Side-chain replacements in a nanobody against an EthD domain-containing protein

The target was an EthD domain-containing protein from Coleophoma: MGVQMVVTIWRKDGMSREEFIDYWTKIHAPKLMNSVPALKKYVTKYTQHPLKSVETTSSEEPDGVAVFTADSKEDLDMVFQSKEFFEHVAPDNENYVKEMKTIILSDDEMVTVYERDPK

The starting nanobody, numbered sequentially along its chain, was: QVQLVESGGGSVQAGGSLRLSCAASGSTLSNYVMGWFRQAPGKEREGVAALFARGGNTYYADSVKGRFTVSLDNAKNTVYLQMNSLKPEDTALYYCAAGSAYLWNPFRPSQYDYWGQGTQVTVSA

Here is the predicted structure of the unmutated complex.
């Protein structure tokens, strides 16, 4: 049983999507991995999903999705409510983020509609 | 769906103490981040303290660290801000706010969904 924290991200005004993706993947993610010791202890998978839609001047389109997998909500709390996260990582969001929105998906609340049997 | 009502504001001499209360109704606070904000005349609203109700972690703006303490009484569904060693620059309208437990910046007002109407704190020199 597990959970996924799904973070939808909109890039900072005046930043191109390419600049956002470069900063997010090459600057921000390493800062998160290096500054928050709890992350590797409690998060089992972290993926970044750049969204390659048609470029627009509209700020309504999201630019990326981050997904953090963990065994429980409490494990996510150990990371994203930690002192190290708010001291080192959250301030860095001001350099490339306009807005973030977070949802939590729980395997306890999942309804499987189809799954291919393992070979 | 959450209503927040602040109380406990007032006037005090520099060096004094006040305790602000934020009573919540409509939902329990156990899944929220509770924030205290303040706004002095002519200034932007600024974050002062935050409490993550799950886990109990607290965070403070540098200007108040060591002087202010945020706490939660789950039985009363009430958040407190104990303010000690008050200075004239602490004079402001103080607001309580509630937001998602997974907000990414607890000192950013746009991160909070529910707001009280504020309680005035005035600190005389």
């Amino acid at each position: 049983m597990g959970v996924q924290m799904v973070v939808t991200i909109w890039r900072k005004d005046g930043m191109s999507r390419e600049e956002f993706i470069d900063y997010w993947t090459k600057i921000h993610a390493p800062k998160l991995m290096n500054s928050v010791p709890a992350l590797k202890k409690y998060v089992t998978k972290y993926t970044q999903h750049p969204l390659k839609s048609v470029e627009t001047t509209s700020s309504e389109e999201p630019d990326g999705v981050a997904v953090f997998t963990a065994d429980s909500k409490e494990d996510l709390d150990m990371v994203f409510q930690s002192k190290e996260f708010f001291e080192h990582v959250a301030p860095d969001n001001e350099n490339y983020v306009k807005e973030m929105k977070t949802i939590i998906l729980s395997d306890d609340e999942m309804v499987t509609v189809y799954e291919r049997d393992p070979k | 769906q959450v209503q927040l009502v602040e109380s406990g504001g007032g006037s005090v001499q520099a060096g004094g103490s006040l305790r602000l209360s934020c009573a919540a109704s409509g939902s329990t606070l156990s899944n929220y981040v509770m924030g205290w904000f303040r706004q002095a005349p002519g200034k932007e609203r600024e974050g002062v303290a935050a409490l993550f109700a799950r886990g109990g972690n607290t965070y403070y703006a540098d200007s108040v660290k060591g002087r202010f303490t945020v706490s939660l009484d789950n039985a009363k569904n009430t958040v407190y801000l104990q303010m000690n060693s008050l200075k004239p620059e602490d004079t402001a309208l103080y607001y309580c706010a509630a937001g998602s437990a997974y907000l990414w910046n607890p000192f950013r007002p746009s991160q909070y969904d529910y707001w009280g109407q504020g309680t005035q704190v005035t600190v005389s020199a």

All structures and binding outcomes here were computed, and none was measured in an experiment.

1. The first variant put threonine in place of the nanobody's Tyr59 (CDR2) and isoleucine in place of Tyr102 (CDR3). Tyr59 had touched target Gln81, Ser82 and Phe86, while Tyr102 lay against target Met5, Thr102 and Ile104 and hydrogen-bonded to Asp77. Computed binding went up, and this became the working design. Thr59 kept the Phe86 contact, whereas Ile102 only grazed target Phe80. The nanobody shifted, forming new backbone hydrogen bonds to target Lys73 and Gln81 that may have outweighed the losses.

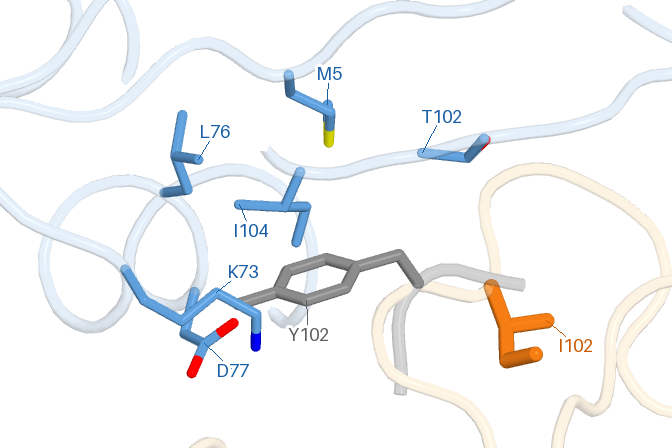
Isoleucine (orange) in place of Tyr102 (gray), with target residues including Met5, Asp77 and Ile104 in blue. In every panel, a dashed line is a polar contact in that particular model; the description keeps to bonds found in a majority of the models.

2. Serine went in place of Phe52 (CDR2), and glycine in place of Leu103 (CDR3). Phe52 had rested on target Gln81 and Phe86, and Leu103 on a hydrophobic patch of target Met5, Val7, Phe80, Phe85 and Met100. The pair was predicted to diminish binding sharply. Ser52 hydrogen-bonded to Gln81, but Gly103 hardly reached the patch. Shedding two hydrophobic side chains together probably cost too much in this setting.

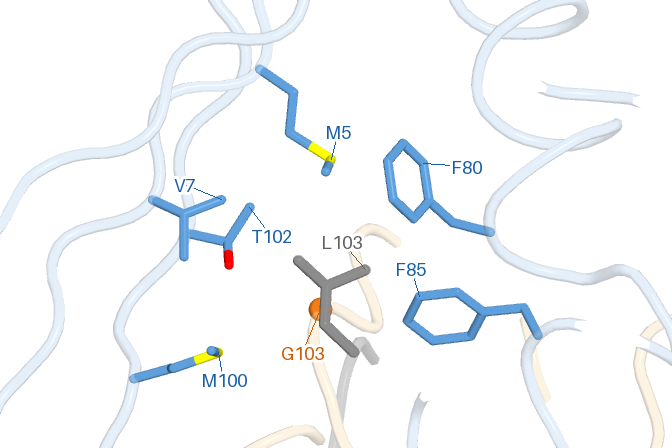
Glycine in place of Leu103, with target Met5, Val7, Phe80 and Phe85.

3. Histidine in place of Ala101, which had brushed target Met5 and Thr102, accompanied glycine in place of Leu103 at the hydrophobic patch. This was computed to be strongly unfavorable. His101 settled against target Thr102 and Ile104, apparently too little compensation for the vacated patch and for binder Thr59 leaving target Phe86.

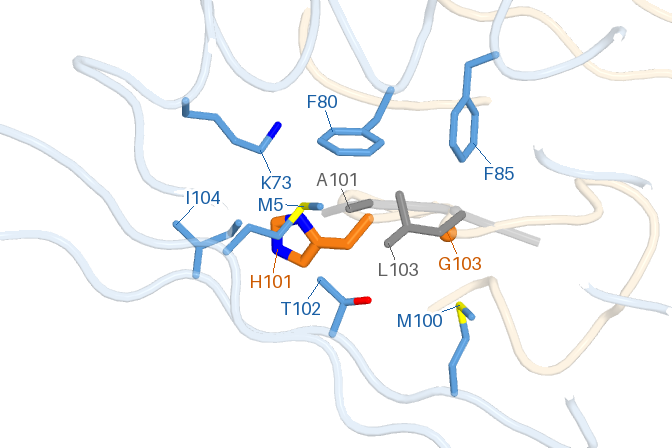
Histidine in place of Ala101 and glycine in place of Leu103, with target Phe85, Thr102 and Ile104.

4. This variant carried aspartate in place of Gly55, whose backbone had bonded to target Gln81, and phenylalanine in place of Leu103 at the patch. Computed binding went down steeply. Asp55 lost that bond and sat near target Asp77, a like charge, while Phe103 merely skimmed target Phe80 and Phe85. The rigid ring may not have fitted where leucine had.

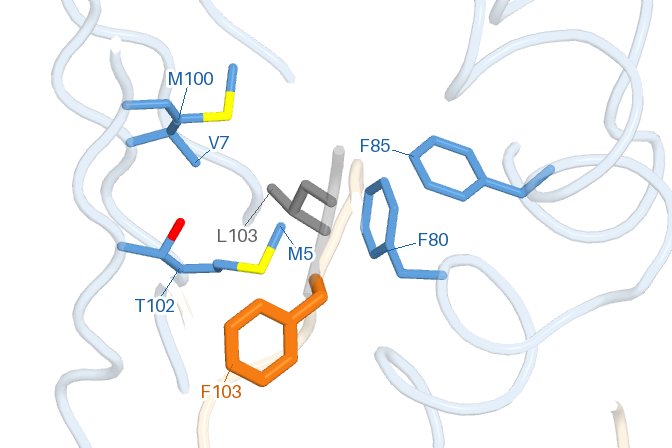
Phenylalanine in place of Leu103, with target Phe80, Phe85 and Met100.

5. Methionine was tried in place of Phe52, the neighbor of target Gln81 and Phe86, with phenylalanine in place of Arg54, which had touched target Glu74 and formed a salt bridge with Asp77. The replacements were predicted to be highly deleterious. Met52 held only Phe86, and Phe54 lay on target Asp77 and Met78. Losing the charge pair and some grip on Gln81 plausibly both mattered.

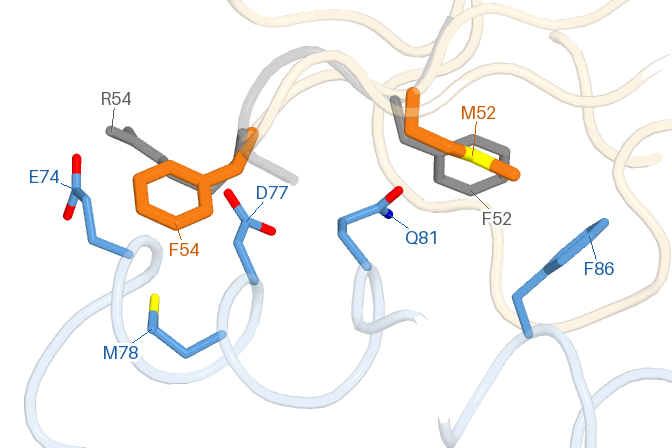
Methionine in place of Phe52 and phenylalanine in place of Arg54, with target Asp77, Gln81 and Phe86.

6. Leucine in place of Gly55, a backbone partner of target Gln81, was combined with glycine in place of Leu103 at the patch. The variant was predicted to boost binding and became the working design. Leu55 kept the backbone bond and added packing against target Met78, Gln81 and Ser82, while binder Asn57 reached target Phe86. Since Gly103 had appeared in two unfavorable variants, the added nonpolar surface of Leu55 was the likelier source of the gain, although it was not tested alone.

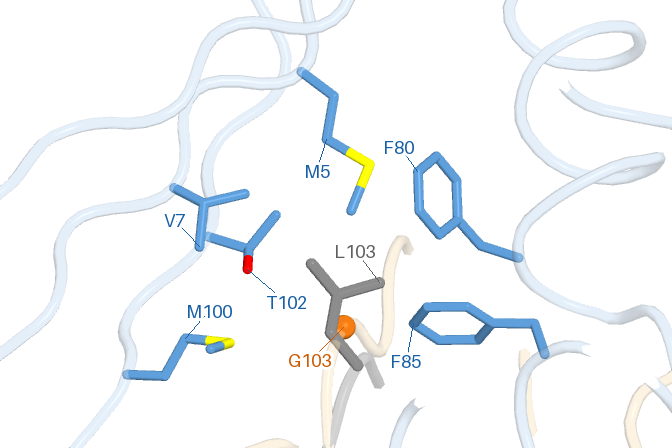
Glycine in place of Leu103, with target Met5, Phe85, Met100 and Thr102.

7. Glutamine went in place of Leu55, which had covered target Met78, Gln81 and Ser82, and glycine in place of Ser100, whose backbone bonded to target Lys73. Computed binding fell far below that of the working design. Gly100 preserved its bond, but Gln55 lost Ser82 and the backbone bond to Gln81. A polar amide may have suited Met78 less well, and glycine may have loosened CDR3.

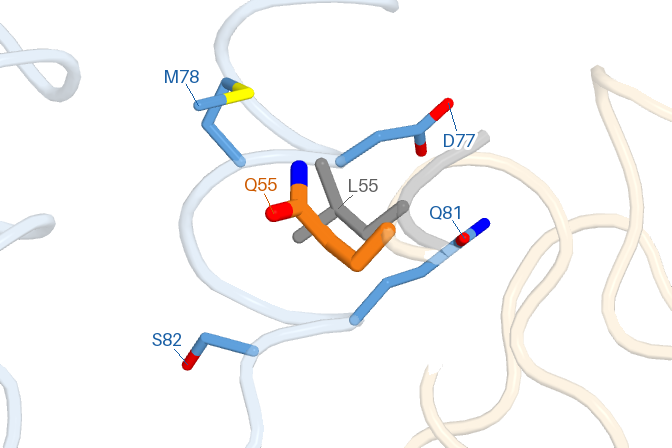
Glutamine in place of Leu55, with target Met78, Gln81 and Ser82.

8. The next variant had leucine in place of Arg54 and lysine in place of Arg108. The first arginine had formed salt bridges with target Glu74 and Asp77, the second with Glu94. The change was computed to be very unfavorable. Leu54 leaned on target Asp77 and Met78, and Lys108 scarcely met Glu94 despite its charge. The missing salt bridges were the probable cause.

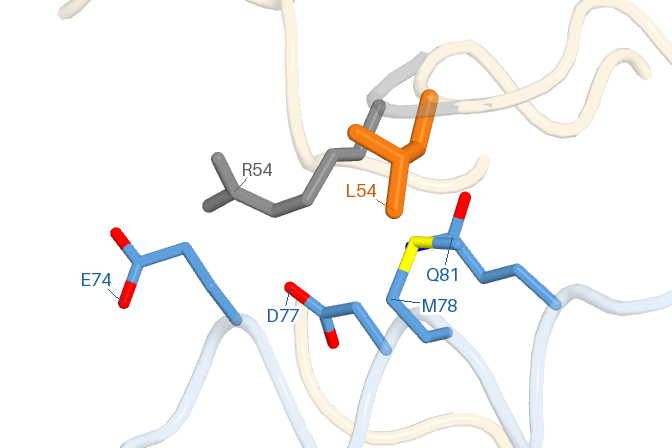
Leucine in place of Arg54, with target Glu74, Asp77 and Met78.

9. Serine was put in place of both Asn31 (CDR1), which had grazed target Lys73, and Phe52, which had rested on target Gln81 and Phe86. Computed binding went up greatly, making this the working design. Ser31 stayed peripheral, while Ser52 kept both neighbors and hydrogen-bonded to Gln81. Binder Val33 also reached Phe86, suggesting a closer fit without the bulky ring. Ser52 and Gly103 had fared badly together in variant 2, so their value seemed to depend on Leu55, Ser31 or both.

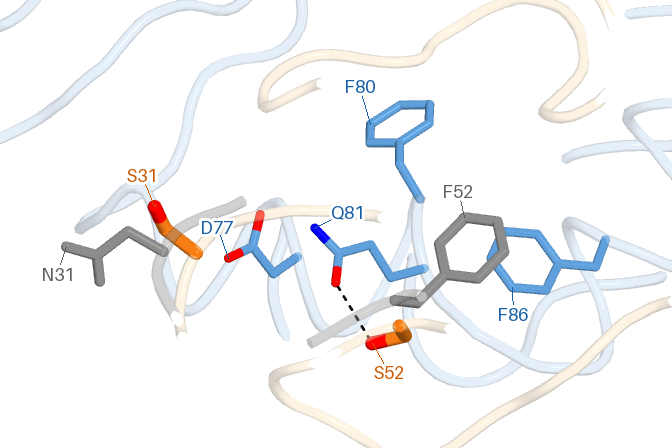
Serine in place of both Asn31 and Phe52, with target Asp77, Gln81 and Phe86.

10. Phenylalanine in place of Trp104 came with tryptophan in place of Gln111, both in CDR3. Trp104 had spanned target Asn93 and Val97 through Met100 and hydrogen-bonded to Glu94, while Gln111 bonded to the Met100 backbone. The pair was predicted to diminish binding severely. Phe104 retained only Val97 and Met100, and Trp111 made little contact. The loss likely reflected a smaller ring at 104 and missing hydrogen bonds at both positions.

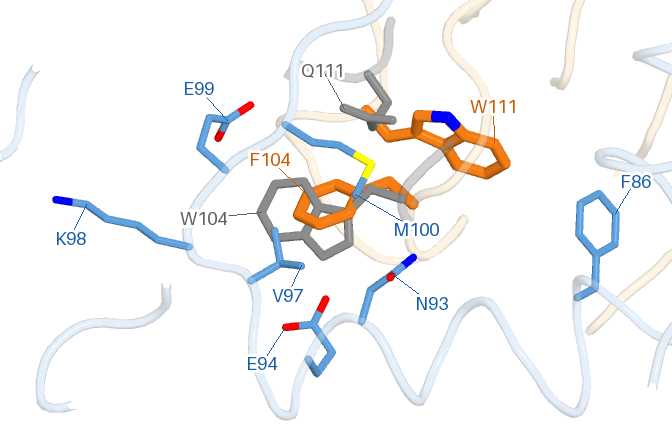
Phenylalanine in place of Trp104 and tryptophan in place of Gln111, with target Glu94, Val97 and Met100.

11. Arginine was tried in place of Thr59, which had touched target Phe86 and bonded to Glu87, with lysine in place of Trp104, which had covered much of target Asn93 to Met100. This was predicted to be strongly deleterious. Arg59 moved to target Pro91, and Lys104 met only target Met100 and Lys101. A flexible chain was presumably a poor substitute for the broad indole.

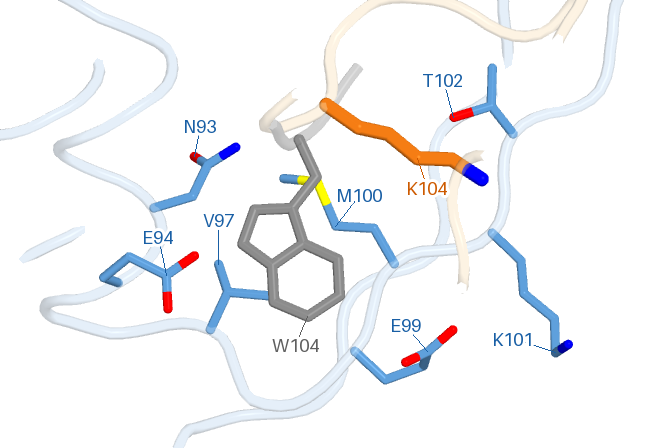
Lysine in place of Trp104, with target Asn93, Met100 and Lys101.

12. Threonine went in place of Ser100 and lysine in place of Gly103, whose backbones had bonded to target Lys73 and Asn93, respectively. Computed binding dropped markedly. Both bonds disappeared, and Lys103 only brushed target Phe80 and Phe85. A charge beside the hydrophobic patch may have displaced the loop.

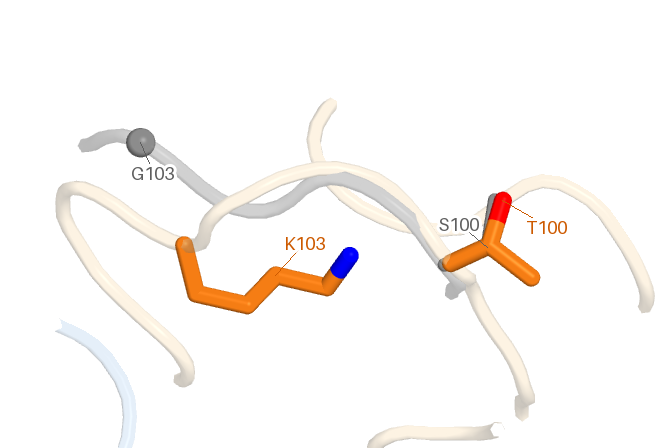
Threonine in place of Ser100 and lysine in place of Gly103, with the old binder overlaid on the new pose and no target residue near enough to draw.

13. This variant placed serine in place of Thr58, at the fringe of target Phe86 and Glu87, and tyrosine in place of Asn105, which had touched target Ala90 and bonded to Glu94. It was computed to be highly unfavorable. Tyr105 lay against both partners without the hydrogen bond, and binder Gly103 lost its bond to target Asn93, perhaps because the larger ring crowded CDR3.

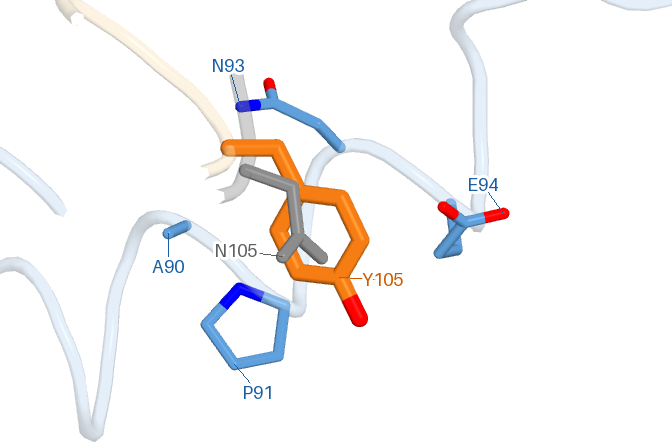
Tyrosine in place of Asn105, with target Ala90, Asn93 and Glu94.

14. Glutamate in place of Arg54 was paired with aspartate in place of Asn57. Arg54 had lain on target Glu74 and Asp77, while Asn57 touched target Lys83 and Phe86 and bonded to the Gln81 backbone. Computed binding went down by a wide margin. Asp57 found the Lys83 backbone but sat near target Glu84, and Glu54 was close to Asp77, so repulsion was the likely explanation.

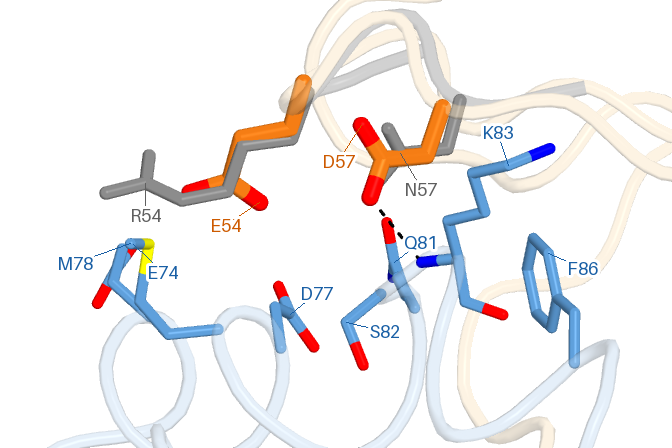
Glutamate in place of Arg54 and aspartate in place of Asn57, with target Glu74, Asp77 and Lys83.

15. Threonine went in place of Trp104, which had spread from target Asn93 to Met100, and glycine in place of Arg108, the salt-bridge partner of target Glu94. The replacements were predicted to diminish binding greatly. Thr104 moved onto target Phe68, Phe80 and Phe85, Gly108 made no lasting contact, and binder Asp62 approached Glu94. The new packing apparently could not make up for the indole and the salt bridge.

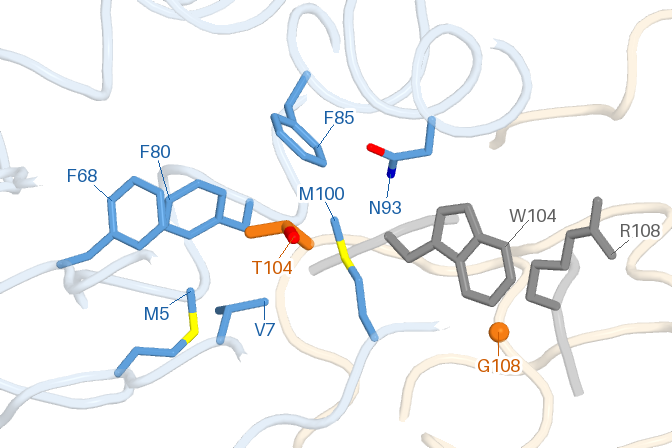
Threonine in place of Trp104 and glycine in place of Arg108, with target Phe68, Phe80 and Phe85.

The best design was variant 9, carrying Ser31, Ser52, Leu55, Thr59, Ile102 and Gly103. Its interface was modelled with confidence, and its predicted binding far exceeded that of the starting nanobody. Its sequence was: QVQLVESGGGSVQAGGSLRLSCAASGSTLSSYVMGWFRQAPGKEREGVAALSARLGNTTYADSVKGRFTVSLDNAKNTVYLQMNSLKPEDTALYYCAAGSAIGWNPFRPSQYDYWGQGTQVTVSA

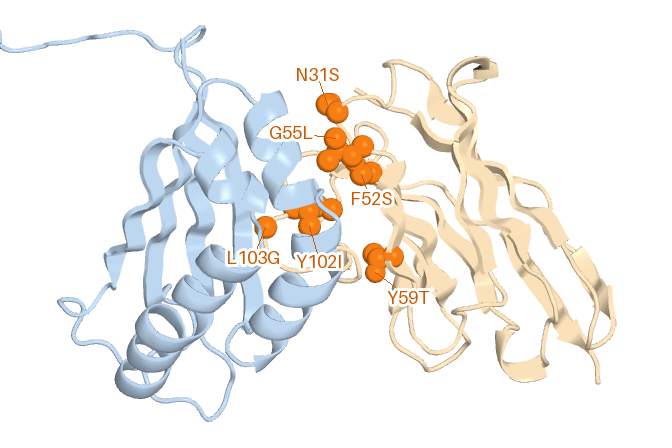
The final complex, with the target pale blue, the binder pale orange and the replaced side chains as orange spheres.

In the binder's CDR2, the predictions favored small polar residues around target Gln81 and Phe86 (Ser52, Asn57 and Thr59), together with hydrophobic Leu55 on target Met78 and Arg54 beside target Glu74 and Asp77. In CDR3, they favored the broad ring of Trp104 across target Asn93 to Met100, Asn105 and Arg108 as polar partners for target Glu94, and Gln111 bonding to the Met100 backbone. Small residues at binder positions 100 and 103 supplied backbone bonds, though glycine at 103 was favorable only in designs with Leu55.

The predictions disfavored variants that brought acidic side chains near the target's carboxylates, removed Trp104 or either interface arginine, or put lysine or phenylalanine at 103 or tyrosine at 105. Because the replacements came in pairs, these preferences applied most securely to combinations of residues.